The target is a transcription regulator. The site combines an acid-rich helical surface with neighbouring loops and strands, and the binder is an antibody Fv.

Target sequence: MSTDGTSDLLDLLGEARNREILAATSRETLSAKELSEECDVALSTIYRRVDEMVEHDLLVERTRIESDGSHHSVFDANVDRVGVDVGDGTIEVSLHVREDAAERFSRIWSHIRGT

Starting design: VH: QVQLVQSGAEVKKPGASVKVSCKASGYTFTRHAMHWVRQAPGQGLEWMGRINPKKGTAKYAPRLQDRVTMTRDTSTSTVYMELSSLRSEDTAVYYCARLGFFPSDENSGKDYWGQGTTVTVSS VL: DVVMTQSPLSLPVTLGQPASISCKSSQSLLAGGHGNALNWFQQRPGQSPRRLIYKASSHDSGVPDRFSGSGSGTDFTLKISRVEAEDVGVYYCMQDLEDPFTFGQGTRLEIK

Here is the predicted structure of the unmutated complex.
Amino acid sequence: MSTDGTSDLLDLLGEARNREILAATSRETLSAKELSEECDVALSTIYRRVDEMVEHDLLVERTRIESDGSHHSVFDANVDRVGVDVGDGTIEVSLHVREDAAERFSRIWSHIRGT
Amino acid sequence: QVQLVQSGAEVKKPGASVKVSCKASGYTFTRHAMHWVRQAPGQGLEWMGRINPKKGTAKYAPRLQDRVTMTRDTSTSTVYMELSSLRSEDTAVYYCARLGFFPSDENSGKDYWGQGTTVTVSS
Amino acid sequence: DVVMTQSPLSLPVTLGQPASISCKSSQSLLAGGHGNALNWFQQRPGQSPRRLIYKASSHDSGVPDRFSGSGSGTDFTLKISRVEAEDVGVYYCMQDLEDPFTFGQGTRLEIK
Repeated sequence: MSTDGTSDLLDLLGEARNREILAATSRETLSAKELSEECDVALSTIYRRVDEMVEHDLLVERTRIESDGSHHSVFDANVDRVGVDVGDGTIEVSLHVREDAAERFSRIWSHIRGT
Repeated sequence: QVQLVQSGAEVKKPGASVKVSCKASGYTFTRHAMHWVRQAPGQGLEWMGRINPKKGTAKYAPRLQDRVTMTRDTSTSTVYMELSSLRSEDTAVYYCARLGFFPSDENSGKDYWGQGTTVTVSS
Repeated sequence: DVVMTQSPLSLPVTLGQPASISCKSSQSLLAGGHGNALNWFQQRPGQSPRRLIYKASSHDSGVPDRFSGSGSGTDFTLKISRVEAEDVGVYYCMQDLEDPFTFGQGTRLEIK
């Protein structure tokens, strides 16, 4: 449900560890191991949290292939702003998706024009 | 070259404390947790805990958490493990180690271990 | 705590023959869609441990091809296709999914 998605986003952002993950990945691309060390939590906790945050578009996951052919996931913050609107008996949460400068600029222009 | 160099062997009496040092070089000290692993004579490996060198915070194995303290000095790139209220069963080789795989960093895909510090607890 | 159980604990092997070591965990080591948090270490006599395998099947840098890791979930195997004299030592599995990190009891590999 869409209202469940809004509640899930607020719950995710309400957790200190999730905010730490989001903040760390806004500064640099990080693996789960690096996040586990940055946030002082077990790797199992990191994977659960990043999977939830990717599902809700707070993080983006990419696959890095090493020279030995192995894969590992790395994570970046997907958003640079979260808006919360309170009115008409509802709470609405909006995400401002982080993009490269050209794509982000183009999307902002489109929204201004009412497309 | 990544190196972990530990302090020398120690002989202690029961009830004393020991503090082992581990000096890191060849990588960004604050980006990687440092783990401590011990091995009693003829026995297997036991994870003791890890320290986040950036924050200075640590996680300890529950069996040891009342007696172990891990600290670091970022200016010397050194971590310390202190074990108090020593018992004869604490006789072991104590290792510091960088155990994780960190694909976002140079030296990825390899662990690094100190040479070990023998601690002997005897009456 | 995750309990790691190795078998056998003692493994006498003839040079050039294969060796196989089992490791079982008390809970799944799957990290969602990100593989298994299972490592294999080698400790040669008088030396510090050295990681051979991470994520159940991936080789660390410089590990010979005769070593291979397999398995998923709770059941894992380390194989040596042809044992060489330098392979003498103790082999440990370790999980790094949950705190505290835990090792198996070790398997002592000896040349008979």

All structures and outcomes described here come from computation rather than measurement. Numbering is sequential along each chain. Binder residues are marked HC (heavy chain) or LC (light chain), and unmarked residues belong to the target. Each variant is built on and compared with the template, the best design so far.

With HC Asn52His and LC His34Tyr, predicted binding is far weaker than for the starting design. HC Asn52, in CDR-H2, hydrogen-bonds to Asp40 and the Glu37 backbone, while LC His34, in CDR-L1, rests on Tyr47 and hydrogen-bonds to Asp51 and Ser73. Larger side chains may disrupt either set of bonds, but the variant cannot be placed reliably.

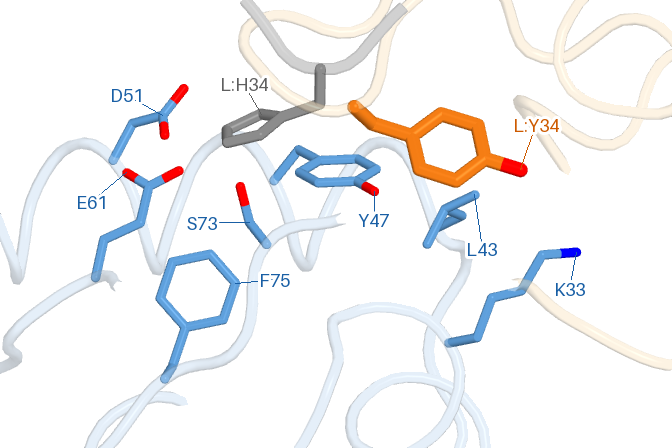
LC His34Tyr overlaid on the template's pose, with the old side chain gray, the new one orange and target residues, including Tyr47 and Asp51, blue. Dashes in these pictures mark polar contacts in a single prediction; the description keeps to bonds found in a majority of the models.

Combining HC Lys55Glu with HC Phe102Asn makes the Fv much less likely to bind, by the model. The lysine forms a salt bridge with Asp40, and the phenylalanine, in CDR-H3, lies against Lys33. Repulsion from Asp40 is plausible, although no dependable structure emerges and either substitution could be responsible.

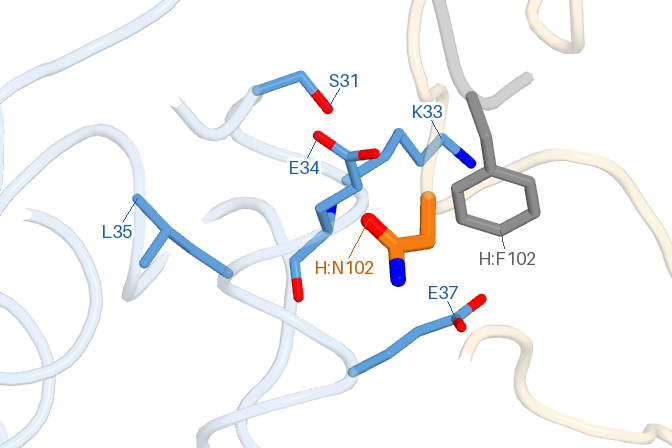
HC Phe102Asn superimposed on the template's pose, near Lys33 and Glu34.

The HC Arg31Asp variant is expected to be a far weaker binder. This CDR-H1 arginine forms salt bridges with Glu28 and Glu34. The new binding geometry is uncertain, but aspartate probably turns that attraction into repulsion.

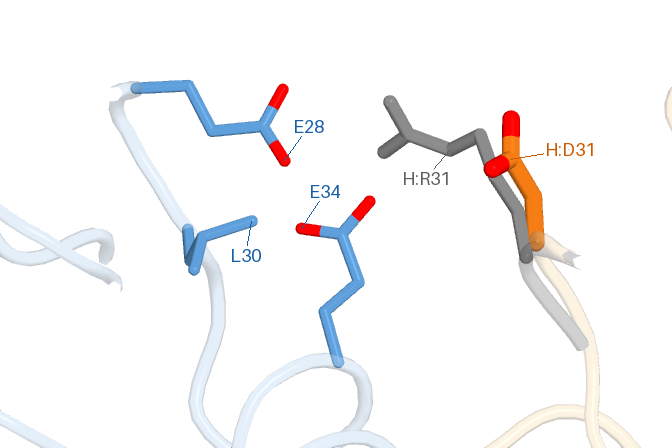
HC Arg31Asp overlaid on the template's pose, beside Glu28, Leu30 and Glu34.

HC Phe101Tyr and HC Ser104Arg, both in CDR-H3, together strengthen predicted binding. The tyrosine packs against Lys33, which phenylalanine only grazes. The arginine replaces serine's hydrogen bond to Glu34 with salt bridges to Glu28 and Glu38, and lies along Leu30, while LC Lys55 loses a bond to the His71 backbone. A long, positive side chain seems suited to this acidic patch, though its contribution is not isolated. This variant becomes the template.

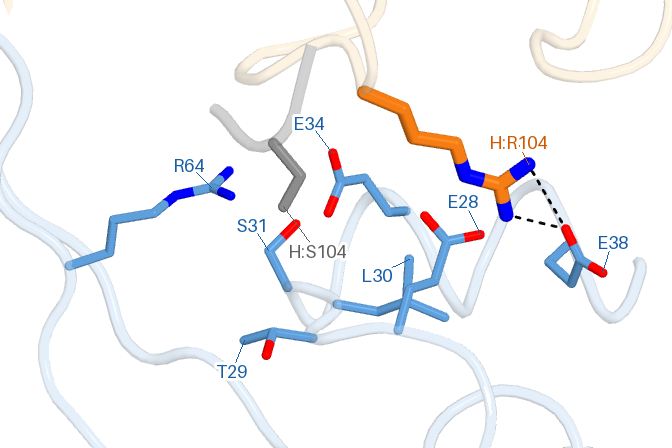
HC Ser104Arg with Glu28, Leu30, Glu34 and Glu38.

By the model, HC Phe102Gly makes the design more likely to bind. The ring, which in this template contacts His72, gives way to a backbone hydrogen bond with Arg64. In addition, HC Tyr101 gains a backbone hydrogen bond to Ser31, and HC Pro103 meets Thr29 and Leu30. Less bulk and more flexibility appear to let CDR-H3 settle against the target. The glycine is carried forward.

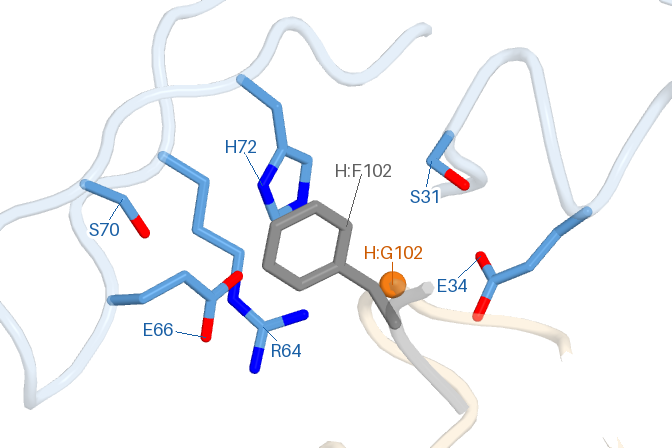
HC Phe102Gly among Ser31, Arg64 and His72.

Predicted binding is essentially unchanged by the framework substitution LC Tyr54Trp. Tyrosine only brushes Glu66, Ser70 and His72, whereas the larger indole packs against His72, and LC Lys55 regains its bond to His71. However, HC Gly102 and HC Pro103 lose contact with Arg64, which may cancel these gains. The template keeps tyrosine.

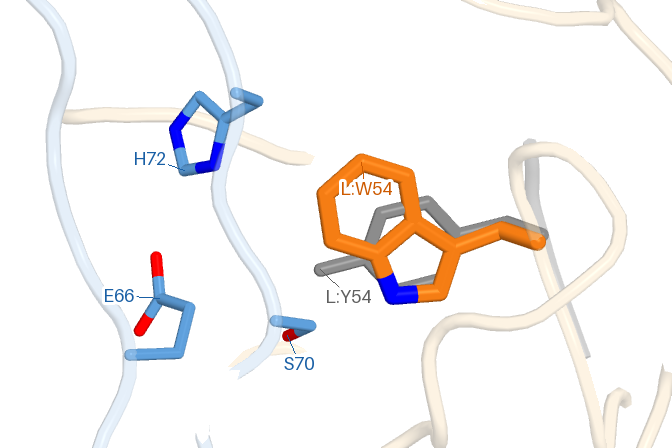
LC Tyr54Trp beside Glu66, Ser70 and His72.

A variant carrying HC His35Gln and HC Gly102Ser is expected to be a much weaker binder. Histidine's hydrogen bond to Glu37 dwindles to a marginal contact. The serine and HC Arg104 form new bonds with Glu34, but HC Tyr101 loses its bond to Ser31 and HC Pro103 leaves Thr29 and Leu30. The new polar contacts seem insufficient compensation, though neither substitution can be blamed alone.

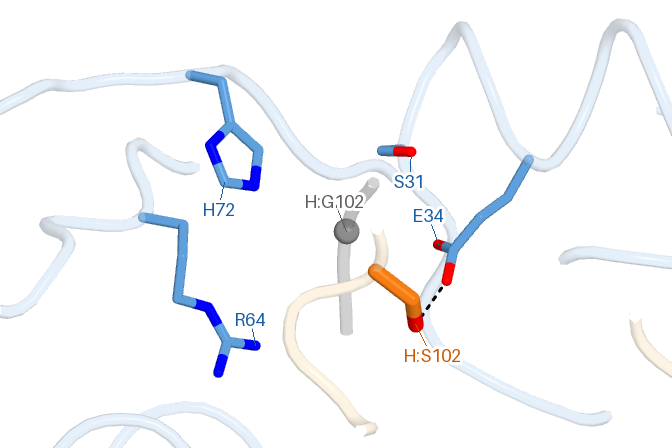
HC Gly102Ser with Ser31, Glu34 and Arg64.

HC Pro103Ala leaves the Fv about as likely to bind, by the model. Proline contacts Thr29, Leu30, Arg64 and Val74. Alanine keeps the packing with Thr29 and Leu30 and makes backbone hydrogen bonds to Glu34 and Arg64, while HC Gly102 loses its own bond to Arg64. Packing is apparently traded evenly for hydrogen bonding, and proline stays.

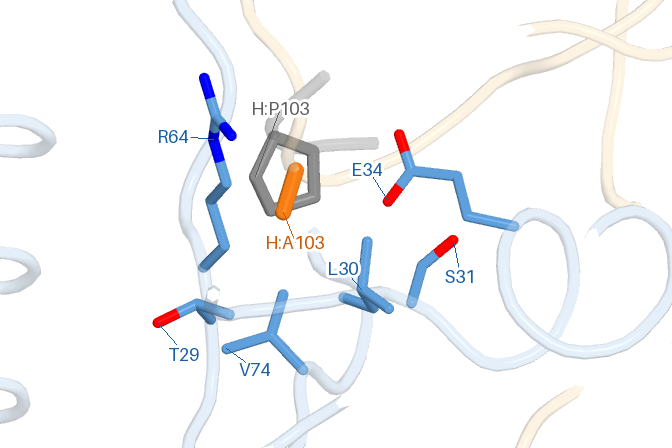
HC Pro103Ala amid Thr29, Leu30, Glu34, Arg64 and Val74.

In CDR-L3, LC Leu97Gln and LC Glu98Ser together weaken predicted binding sharply. Glutamine preserves the main-chain pairing with Leu43 and Ser44 but lacks leucine's packing against Tyr47, and serine does not reproduce glutamate's hydrogen bond to Ser44. Contacts with Ala42 and Arg64 also disappear elsewhere. Lost hydrophobic surface and shorter reach could both contribute.

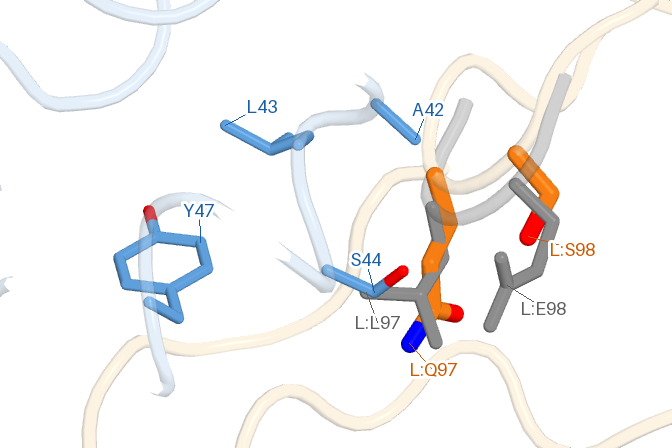
LC Leu97Gln and LC Glu98Ser with Ala42, Leu43, Ser44 and Tyr47.

On its own, LC His34Tyr yields a design that the model finds far less likely to bind. Histidine rests on Tyr47 and hydrogen-bonds to Asp51; tyrosine contacts Leu43 instead, and LC Ala31 and LC Leu97 also lose their packing against Tyr47. The longer ring probably fits this niche poorly, which may also help explain the first variant.

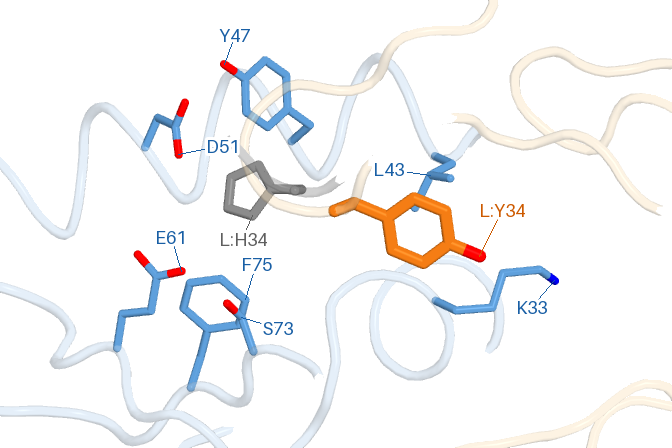
LC His34Tyr near Leu43, Tyr47 and Asp51.

When HC Gly102Gln is paired with LC Ser58Thr, predicted binding is much weaker. In the template, the glycine backbone bonds to Arg64, while the CDR-L2 serine only skims Asp68 and Ser70. Glutamine may crowd CDR-H3, but without a trustworthy structure the cause remains open.

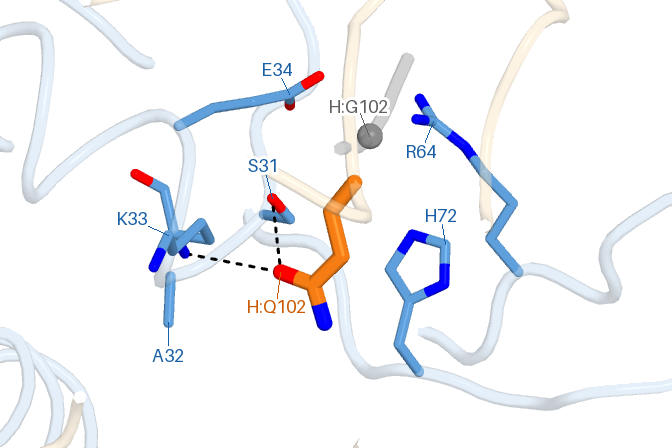
HC Gly102Gln superimposed on the template's pose, near Ser31, Glu34 and Arg64.

HC Gly102Trp is expected to give a far weaker binder. The indole touches Ser31, Glu34, Glu66 and His72, yet the backbone bond to Arg64 is gone. So are the hydrogen bonds from HC Ala33 and HC His35 to Glu37 and the salt bridge from HC Lys54 to Glu38. Bulk here seems to gain local packing by displacing the heavy chain from the acidic helix.

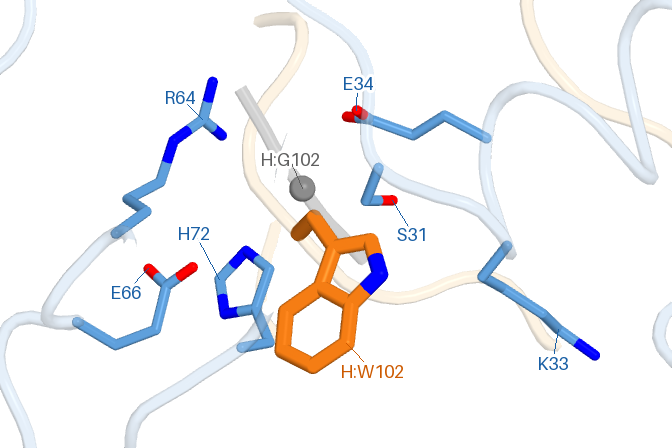
HC Gly102Trp among Ser31, Glu34, Glu66 and His72.

With HC Gly109Ile and LC Phe101Asp, predicted binding is stronger. Isoleucine extends from CDR-H3 to Glu66, whereas glycine has no persistent contact. In CDR-L3, aspartate gives up phenylalanine's faint contact with Lys33. The added packing may help, but the contacts explain the result only partly, since HC Ala33 loses its bond to Glu37 and HC Asp105 approaches the like-charged Glu34. Both substitutions enter the template.

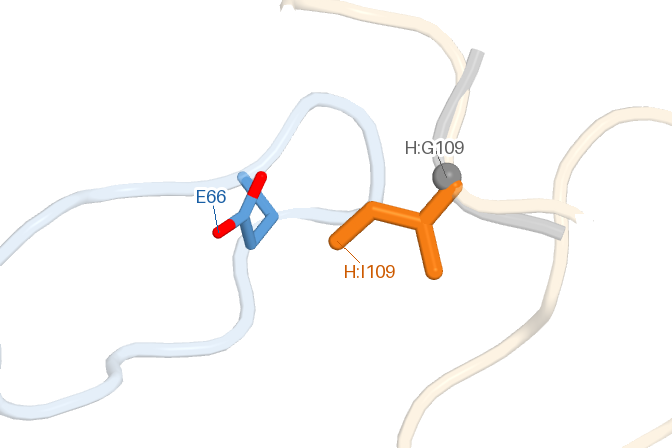
HC Gly109Ile beside Glu66.

The CDR-H2 substitution HC Arg50Glu makes little difference to predicted binding. Arginine hydrogen-bonds to the Val41 backbone, whereas glutamate sits near the similarly charged Glu37. New packing between LC Leu97 and Leu43 might offset this, although the contacts do not clearly account for the tolerance. Arginine is retained.

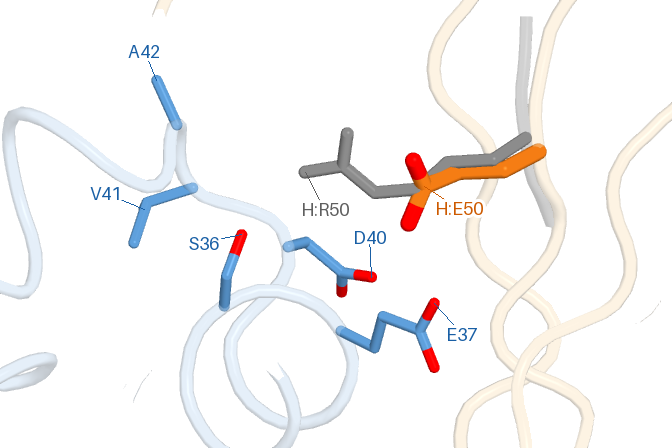
HC Arg50Glu with Glu37, Asp40 and Val41.

The best design overall carries HC Phe101Tyr, HC Phe102Gly, HC Ser104Arg, HC Gly109Ile and LC Phe101Asp. Its interface is modelled with confidence, and it is expected to be a far stronger binder than the starting design.

Final design: VH: QVQLVQSGAEVKKPGASVKVSCKASGYTFTRHAMHWVRQAPGQGLEWMGRINPKKGTAKYAPRLQDRVTMTRDTSTSTVYMELSSLRSEDTAVYYCARLGYGPRDENSIKDYWGQGTTVTVSS VL: DVVMTQSPLSLPVTLGQPASISCKSSQSLLAGGHGNALNWFQQRPGQSPRRLIYKASSHDSGVPDRFSGSGSGTDFTLKISRVEAEDVGVYYCMQDLEDPDTFGQGTRLEIK

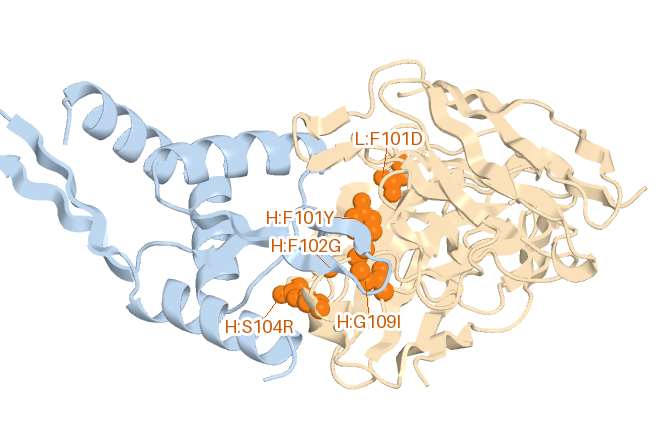
The final complex, with the target pale blue, the binder pale orange and side chains that differ from the start as orange spheres.

For this target, the predictions favor positive side chains facing the acidic surface: HC Arg31 at Glu28, HC Arg104 at Glu28 and Glu38, HC Lys54 at Glu38 and HC Lys55 at Glu20 and Asp40. HC His35 and HC Asn52 supply hydrogen bonds to Glu37 and Asp40. CDR-H3 fares best with glycine at HC 102, flanked by an aromatic residue against Lys33 and a compact proline or alanine against Thr29 and Leu30; isoleucine at HC 109 is favored in combination with LC Asp101. On the light chain, the preferred arrangement has LC His34 bonding to Asp51, hydrophobic LC Leu97 against Tyr47 and LC Glu98 reaching Ser44. The clearest things to avoid are negative charge at HC 31, a bulky ring at HC 102 and tyrosine at LC 34.